# Reading a nanobody interface with SphR, swap by swap

The starting design is a nanobody (VHH) modelled against SphR, the alkaline phosphatase synthesis transcriptional regulatory protein from Bacillota. It sits across a patch of helix, loop and strand, using all three CDRs and part of its framework.

Target sequence: MVEDSFNYPVLKHGKLVIDLKCRRVTIDDKKIDLSTREFNLLYFLVKHPGWVFTYDELYRFVWGEEPVNCKNSVMCCISQVRKKIELNSRYPKYIHTVRDIGYKFELLPGE

Starting nanobody: QVQLVESGGGVVQPGRSLRLSCAASGFKSDNRPMGWYRQAPGKQRELVAMITSNGSYTNYADSVKGRFTISRDNSKNTMYLQMNSLKPEDTAVYYCAKPEWYGGVLNIYWGQGTQVTVSS

Predicted structure:
């Protein structure tokens, strides 16, 4: 049996709310429509605030396959998620790129 | 049986050092990210440091940057946390954490924790 640090009720970071049971994402109470893979990627990152995951790690966790030439697939999925959850795509608030490594979720201080 | 076993905690004076170890066993593929969390009395568990599966990147909480160093030895499936210049604010139970997944379902394995007490 595997258990995380929460019982999966709701994840909340500022205006971002993720309800795993309903697979529902809202920003400022507005529903965000994500594909299954987009939801899984977002949930994975948000569940581990401050963790940096490599492209290969994200692919393995979210796609469930061994990573082979996976960087573009991961980048594309991140791009779609950012387009849907970031108010200003030039200044991301939630999902941050760690150049040449991968991505992390972090709500910046004062935001 | 999947196990994370922390060691190296203790009671030390401010300014001193401790080195924590986390030995992982029972994992089929051991090249996964790992991290250290801590929980002080009355506080939420917080990420202290993490290291990617191949060791290519590390991240630290701002409160420990420059004082703590995370490392790993994948041949021994062991992660370390070198804690220098310890402060009373570092007093907490320290937990080893390792993400695990089965078919896209993500969970975190936790160790039982090791106490670090920094007293003046």
């Amino acid at each position: 049996m595997v258990e995380d640090s929460f019982n999966y009720p709701v994840l909340k970071h500022g205006k971002l709310v993720i309800d795993l049971k309903c697979r529902r994402v809202t920003i400022d109470d507005k529903k965000i429509d994500l594909s299954t893979r987009e939801f899984n990627l977002l949930y994975f990152l948000v569940k581990h605030p401050g963790w940096v995951f490599t492209y290969d790690e994200l692919y393995r966790f979210v796609w469930g396959e061994e990573p082979v030439n996976c960087k573009n697939s991961v980048m594309c999925c991140i791009s779609q998620v950012r387009k849907k959850i970031e108010l200003n795509s030039r200044y991301p608030k939630y999902i941050h790129t760690v150049r040449d490594i991968g991505y992390k979720f972090e709500l910046l201080p004062g935001e | 049986q999947v196990q994370l076993v922390e060691s190296g905690g203790g009671v030390v004076q401010p300014g001193r050092s401790l080195r924590l170890s986390c030995a992982a066993s029972g994992f089929k593929s051991d090249n996964r990210p790992m991290g250290w969390y801590r929980q002080a009395p009355g506080k939420q568990r917080e990420l202290v440091a993490m290291i990617t599966s191949n060791g290519s990147y590390t991240n630290y909480a701002d409160s420990v940057k420059g004082r703590f160093t995370i490392s790993r030895d994948n041949s021994k499936n062991t992660m370390y946390l070198q804690m220098n210049s310890l402060k009373p604010e570092d007093t907490a139970v320290y937990y080893c954490a390792k993400p695990e997944w089965y078919g896209g379902v993500l969970n975190i394995y936790w160790g039982q924790g090791t106490q670090v007490t920094v007293s003046s």

Numbering runs sequentially along each chain, with no antibody scheme. Target Trp51 is central, surrounded by binder Pro33, Tyr37, Leu47, Met50 and Pro99. In CDR2, Ser53 hydrogen-bonds to target Glu57, and Tyr57 lies against target Val52, Val98 and Ile101. CDR3 covers target Phe44, His48 and Phe61.

All structures and binding outcomes here are computational estimates, and none has been measured. Each mutant is made from, and compared with, the best design so far, called the reference.

## Asn31 to Ser

Swapping Asn31 to Ser in CDR1 is predicted to be advantageous, and the mutant becomes the reference. Both side chains only graze target Arg60, so the contacts do not explain the gain.

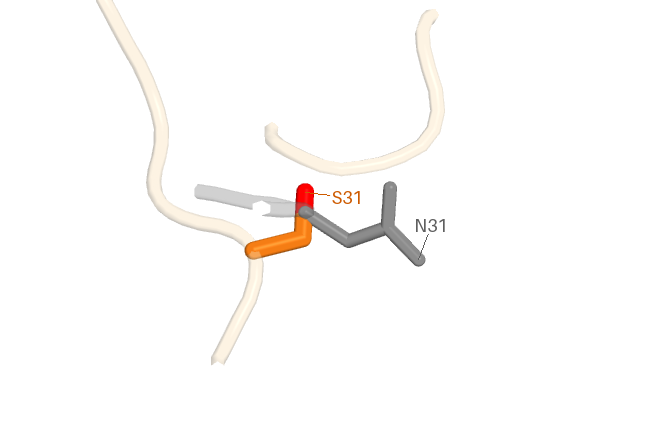
Asn31 to Ser, with the old side chain gray and the new one orange; target residues, blue in close-ups, are too distant to draw here. The close-ups each come from a single predicted structure, whose polar contacts are dashed; the text follows the consensus of the predictions, so the two can differ.

## Leu106 to Phe

Leu106 to Phe in CDR3 ranks higher and is carried forward. Leucine rests against target Tyr43, Phe44, Lys47 and His48, while phenylalanine concentrates on Tyr43 and Phe44. A flat ring may match this aromatic patch better than a branched aliphatic group does.

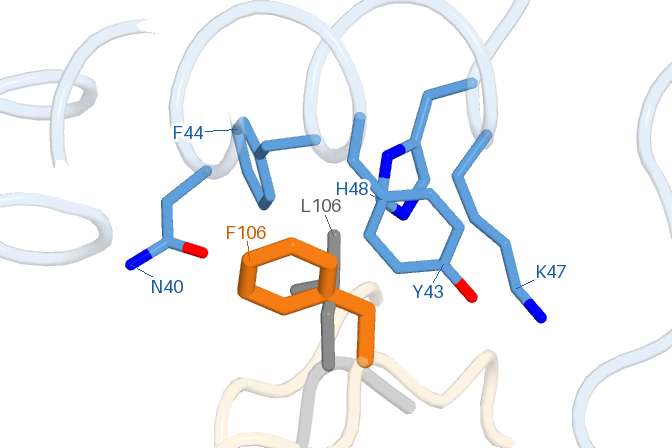
Leu106 to Phe, with target Asn40, Tyr43, Phe44, Lys47 and His48.

## Tyr57 to Pro

Tyr57 to Pro in CDR2 is computed to be strongly unfavorable, so tyrosine stays. Its ring covers target Val52, Val98 and Ile101, whereas the mutant cannot be placed reliably. Proline probably gives up that hydrophobic cover and may also distort the backbone.

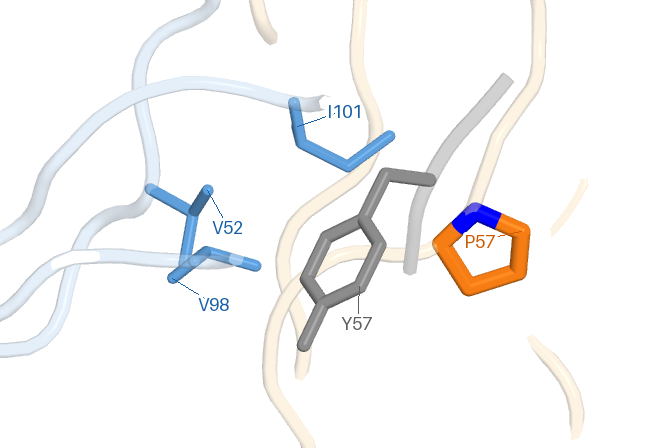
Tyr57 to Pro, overlaid on the reference pose, with target Val52, Val98 and Ile101.

## Thr52 to Tyr

With Thr52 to Tyr in CDR2, the design ranks far lower and is dropped. Threonine sits against target Thr54, and the tyrosine mutant has no dependable pose. A large ring may not fit where the compact threonine does.

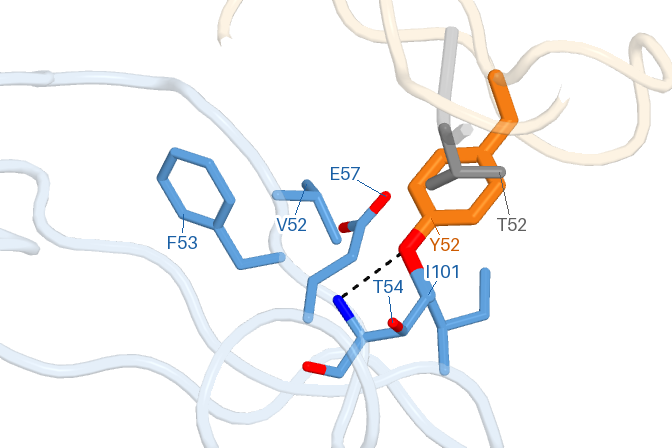
Thr52 to Tyr, with target Val52, Phe53, Thr54, Glu57 and Ile101.

## Gly35 to Trp

The CDR1 swap Gly35 to Trp is predicted to be severely damaging and is left out. Glycine lies just within reach of target Trp51. The mutant's placement is uncertain, but a bulky side chain here plausibly takes space the target needs.

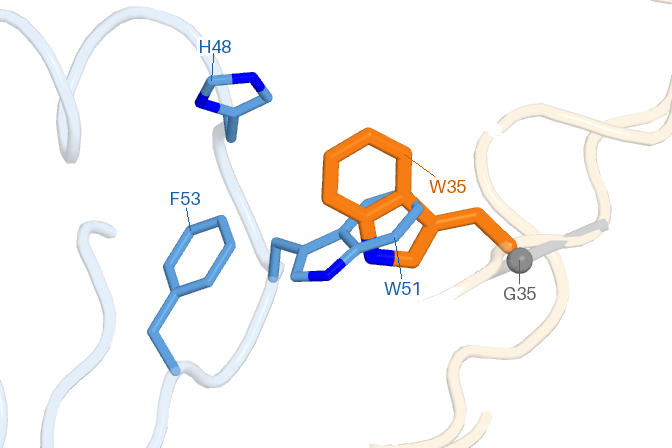
Gly35 to Trp, overlaid on the reference pose, with target His48, Trp51 and Phe53.

## Phe106 to Trp

Phe106 to Trp ranks lower, so the reference keeps phenylalanine. Tryptophan retains the packing on target Tyr43 and Phe44, extends to Lys47 and Phe61, and forms a backbone hydrogen bond to Lys47. Elsewhere, binder Tyr109 meets target Val2, and binder Asp30 gains a salt bridge with target Arg60 while nearing the like-charged target Glu66.

That repulsion, or the difficulty of housing a larger ring, might outweigh the additions. More contact does not guarantee a higher rank.

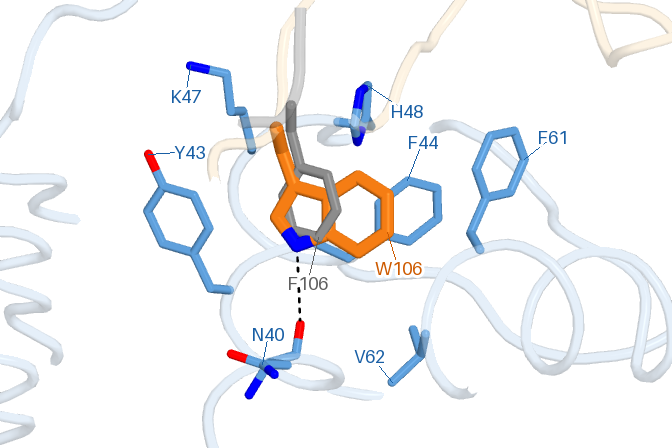
Phe106 to Trp, with target residues including Tyr43, Phe44, Lys47 and Phe61.

## Tyr57 to Leu

Changing Tyr57 to Leu is computed to be highly unfavorable, and the reference stands. Tyrosine's packing on target Val52, Val98 and Ile101 gives way to an unreliable pose. Since both leucine and proline fare poorly, the patch seems to call for a broad ring as well as hydrophobicity.

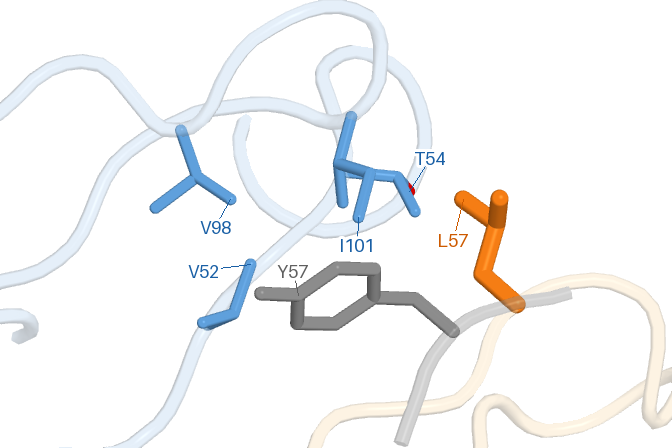
Tyr57 to Leu, with target Val52, Thr54, Val98 and Ile101.

## Pro99 to Tyr

The CDR3 mutant Pro99 to Tyr ranks much lower and is set aside. In the reference, proline nestles against target His48 and Trp51; with tyrosine, no trustworthy arrangement emerges. The swap may both crowd those rings and remove a backbone constraint that shapes the loop.

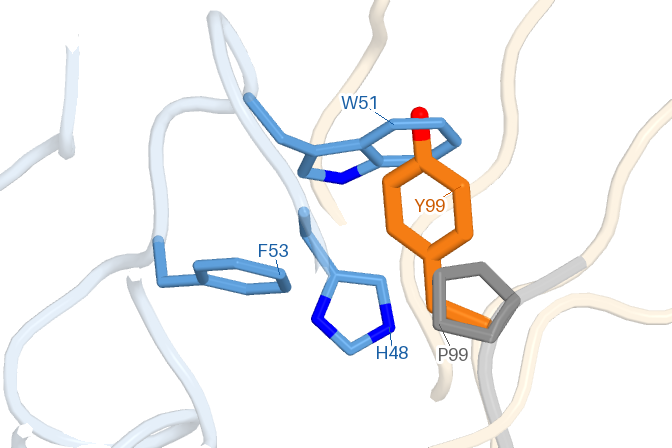
Pro99 to Tyr, overlaid on the reference pose, with target His48, Trp51 and Phe53.

## Ile108 to Trp

Ile108 to Trp in CDR3 is predicted to be damaging and is not kept. Isoleucine leans on target His48. Tryptophan does too, adding a hydrogen bond to it and reaching target Trp51 and Phe53, but the pose shifts.

Binder Tyr37, Gln44 and Trp101 pick up target Phe6, Tyr8 and Arg60, respectively, while binder Pro33 loses target Phe53, Glu57 and Phe61. The new contacts appear to come at the expense of central packing.

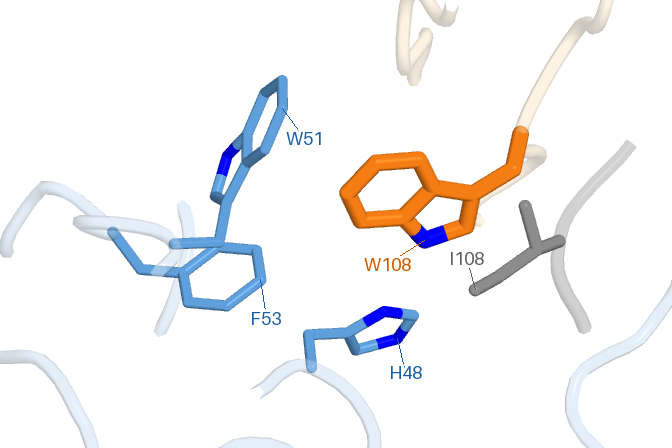
Ile108 to Trp, with target His48, Trp51 and Phe53.

## Thr52 to Asn

Thr52 to Asn ranks far below the reference, so threonine remains. Asparagine gives up the contact with target Thr54 and finds no stable partner. Binder Pro33 also loses target Phe53 and Phe61, and binder Ser53 loses its backbone hydrogen bond to target Glu57. Together with the tyrosine result, this suggests that threonine's small, branched shape helps seat its neighbors.

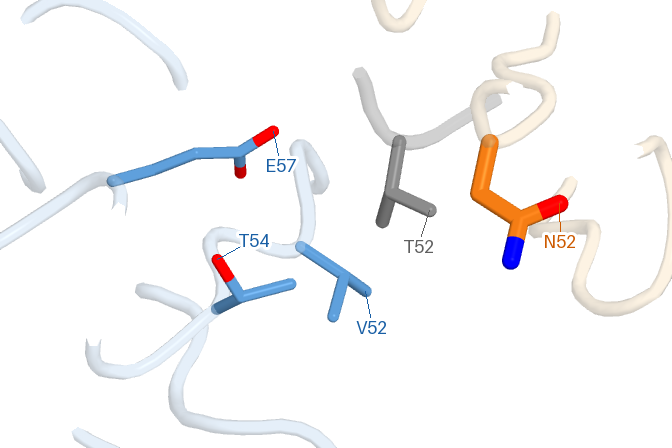
Thr52 to Asn, with target Val52, Thr54 and Glu57.

## Trp101 to Ile

In CDR3, Trp101 to Ile is computed to be favorable and enters the reference. Either residue contacts target Phe61. The smaller one may fit beside that ring more easily, though the contacts alone do not show why it ranks higher.

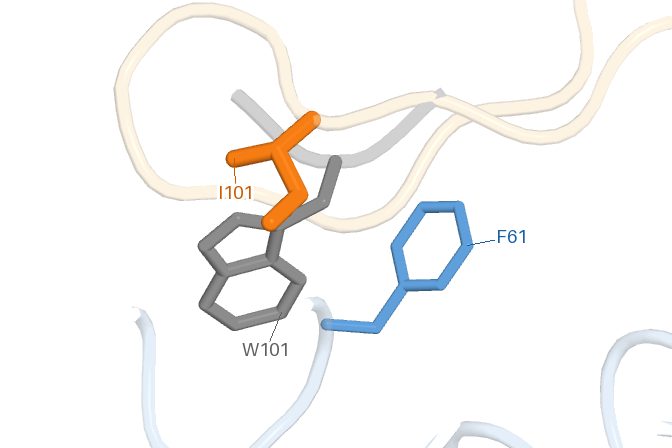
Trp101 to Ile, beside target Phe61.

## Arg32 to Phe

Arg32 to Phe in CDR1 is predicted to be advantageous and is carried forward. Arginine has no consistent target partner, whereas phenylalanine settles against target Phe61. Binder Phe106 also gains a backbone hydrogen bond to target Tyr43, and binder Asn107 gains a hydrogen bond to target Lys47 and a backbone one to target His48. Added hydrophobic cover on Phe61 may steady the wider interface.

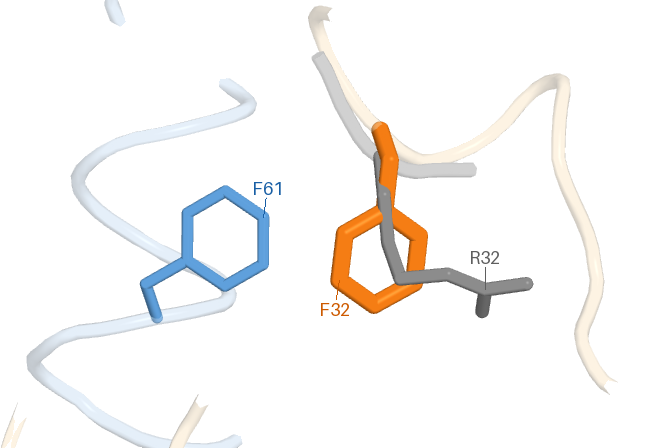
Arg32 to Phe, beside target Phe61.

## Gly35 to Arg

The Gly35 to Arg mutant ranks far lower and is discarded. Where glycine merely brushes target Trp51, arginine forms a salt bridge with target Glu57. However, the nanobody moves: its Tyr37 loses the hydrogen bond to target Trp51, its Pro33 leaves target Phe61, and its Leu47 leaves target Gly50. As with tryptophan, the likely problem is lack of room.

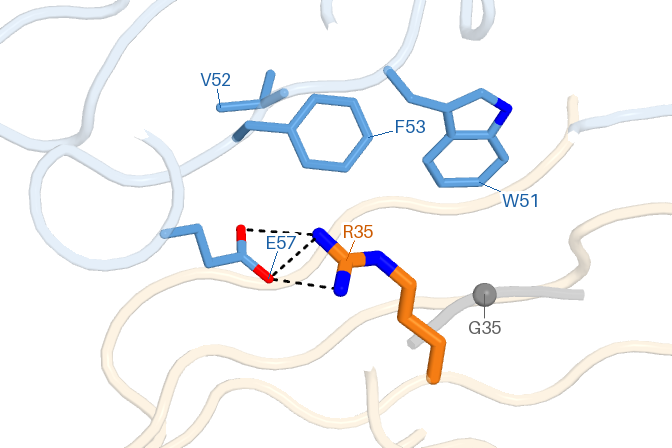
Gly35 to Arg, with target Trp51, Val52, Phe53 and Glu57.

## Ala97 to Leu

At the base of CDR3, Ala97 to Leu is computed to be strongly unfavorable, so alanine stays. Leucine turns a marginal contact with target Trp51 into real packing, and binder Asn59 gains a hydrogen bond to the backbone of target Gly50. Yet binder Phe106 and Asn107 lose their hydrogen bonds to target Tyr43, Lys47 and His48. Bulk at the base may displace residues farther along the loop.

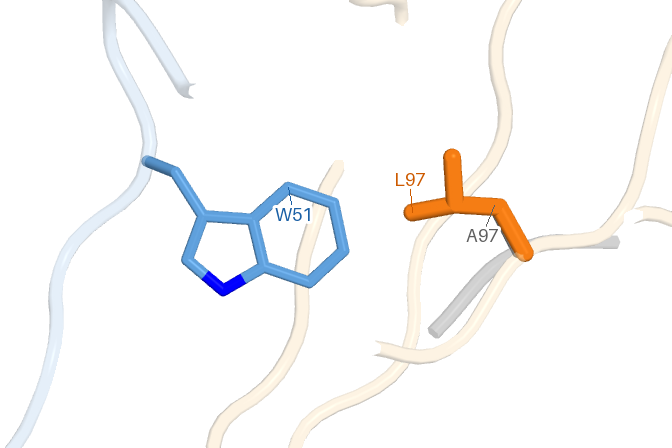
Ala97 to Leu, beside target Trp51.

## Val105 to Asp

Val105 to Asp in CDR3 is predicted to be tolerated, with no real gain, and the reference is unchanged. Packing on target Tyr8 is traded for a hydrogen bond to target Tyr43. Binder Phe106 loses its backbone bond to that same Tyr43, and binder Tyr109 loses target Met1, so gains and losses may cancel.

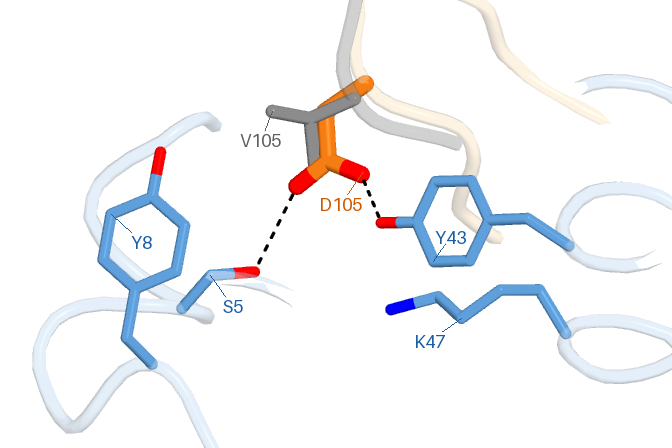
Val105 to Asp, with target Ser5, Tyr8, Tyr43 and Lys47.

## Phe32 to Tyr

Phe32 to Tyr ranks about level with the reference, which keeps phenylalanine. Both rings lie against target Phe61, suggesting that the ring matters and the hydroxyl adds little. Binder Tyr109 parts from target Met1 without evident cost.

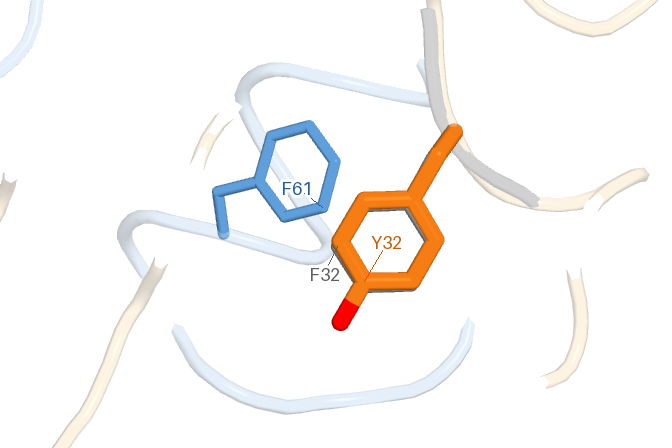
Phe32 to Tyr, beside target Phe61.

## Tyr57 to Phe

Swapping Tyr57 to Phe is computed to be roughly neutral and is not adopted. Phenylalanine preserves the packing on target Val52, Val98 and Ile101, although binder Tyr109 loses target Met1. Set beside proline and leucine, this points to the aromatic ring as the important feature.

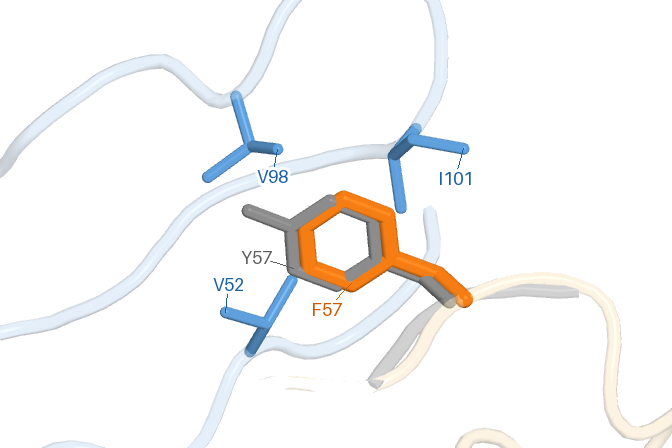
Tyr57 to Phe, with target Val52, Val98 and Ile101.

## Asn107 to Asp

Asn107 to Asp in CDR3 leaves the ranking essentially unchanged, so asparagine stays. The hydrogen bond to target Lys47 becomes a salt bridge, the backbone bond to target His48 persists, and binder Tyr109 loses target Met1. The cost of stripping water from the charges may offset their attraction.

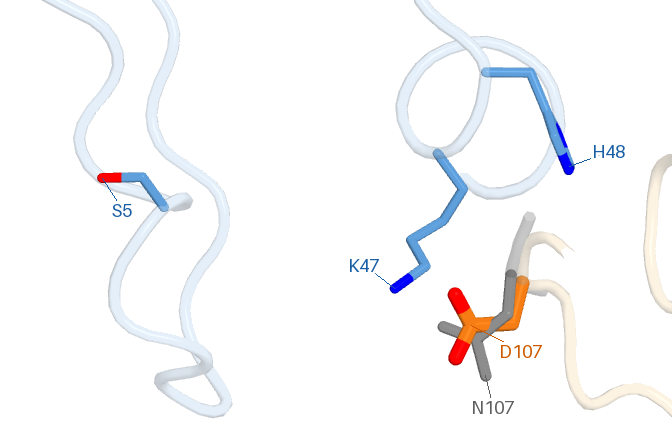
Asn107 to Asp, with target Ser5, Lys47 and His48.

## Val105 to Trp

Val105 to Trp is predicted to be tolerated, ranking about the same, and valine is retained. Both residues rest on target Tyr8. With valine, aspartate and tryptophan performing alike, this position probably lies at a permissive edge.

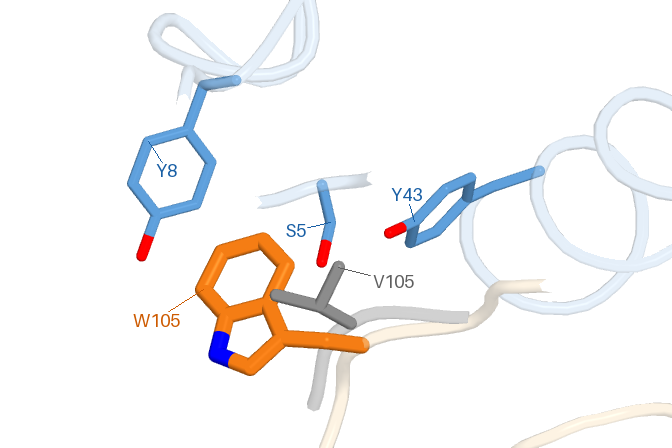
Val105 to Trp, with target Ser5, Tyr8 and Tyr43.

## The resulting design and what SphR asks of a binder

The best design overall combines Asn31 to Ser, Arg32 to Phe, Trp101 to Ile and Leu106 to Phe. It ranks far higher than the start, and its interface is predicted with confidence.

Final nanobody: QVQLVESGGGVVQPGRSLRLSCAASGFKSDSFPMGWYRQAPGKQRELVAMITSNGSYTNYADSVKGRFTISRDNSKNTMYLQMNSLKPEDTAVYYCAKPEIYGGVFNIYWGQGTQVTVSS

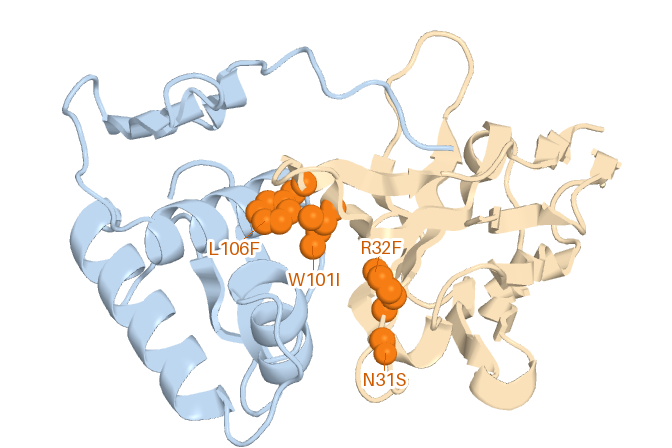
The final complex, with the target pale blue, the nanobody pale orange and side chains that differ from the start as orange spheres.

The predictions favor a close fit around target Trp51, supplied by binder Pro33, Tyr37, Leu47, Met50 and Pro99, with Gly35 and Ala97 kept small. In CDR2, they favor Thr52, next to the Ser53 that bonds to target Glu57, and Tyr or Phe at position 57 over target Val52, Val98 and Ile101.

Target Phe61 is best served by Phe or Tyr at binder position 32 and Ile at 101, and target Tyr43 and Phe44 by Phe at binder position 106. On the binder, Ser is preferred to Asn at 31, position 105 is permissive, and either Asn or Asp at 107 can pair with target Lys47.

The predictions argue against bulk at binder positions 35, 97 and 99, Tyr or Asn at 52, loss of the aromatic ring at 57, and Trp at 106 or 108. In these models, a new contact or salt bridge does not make up for disturbing the central fit.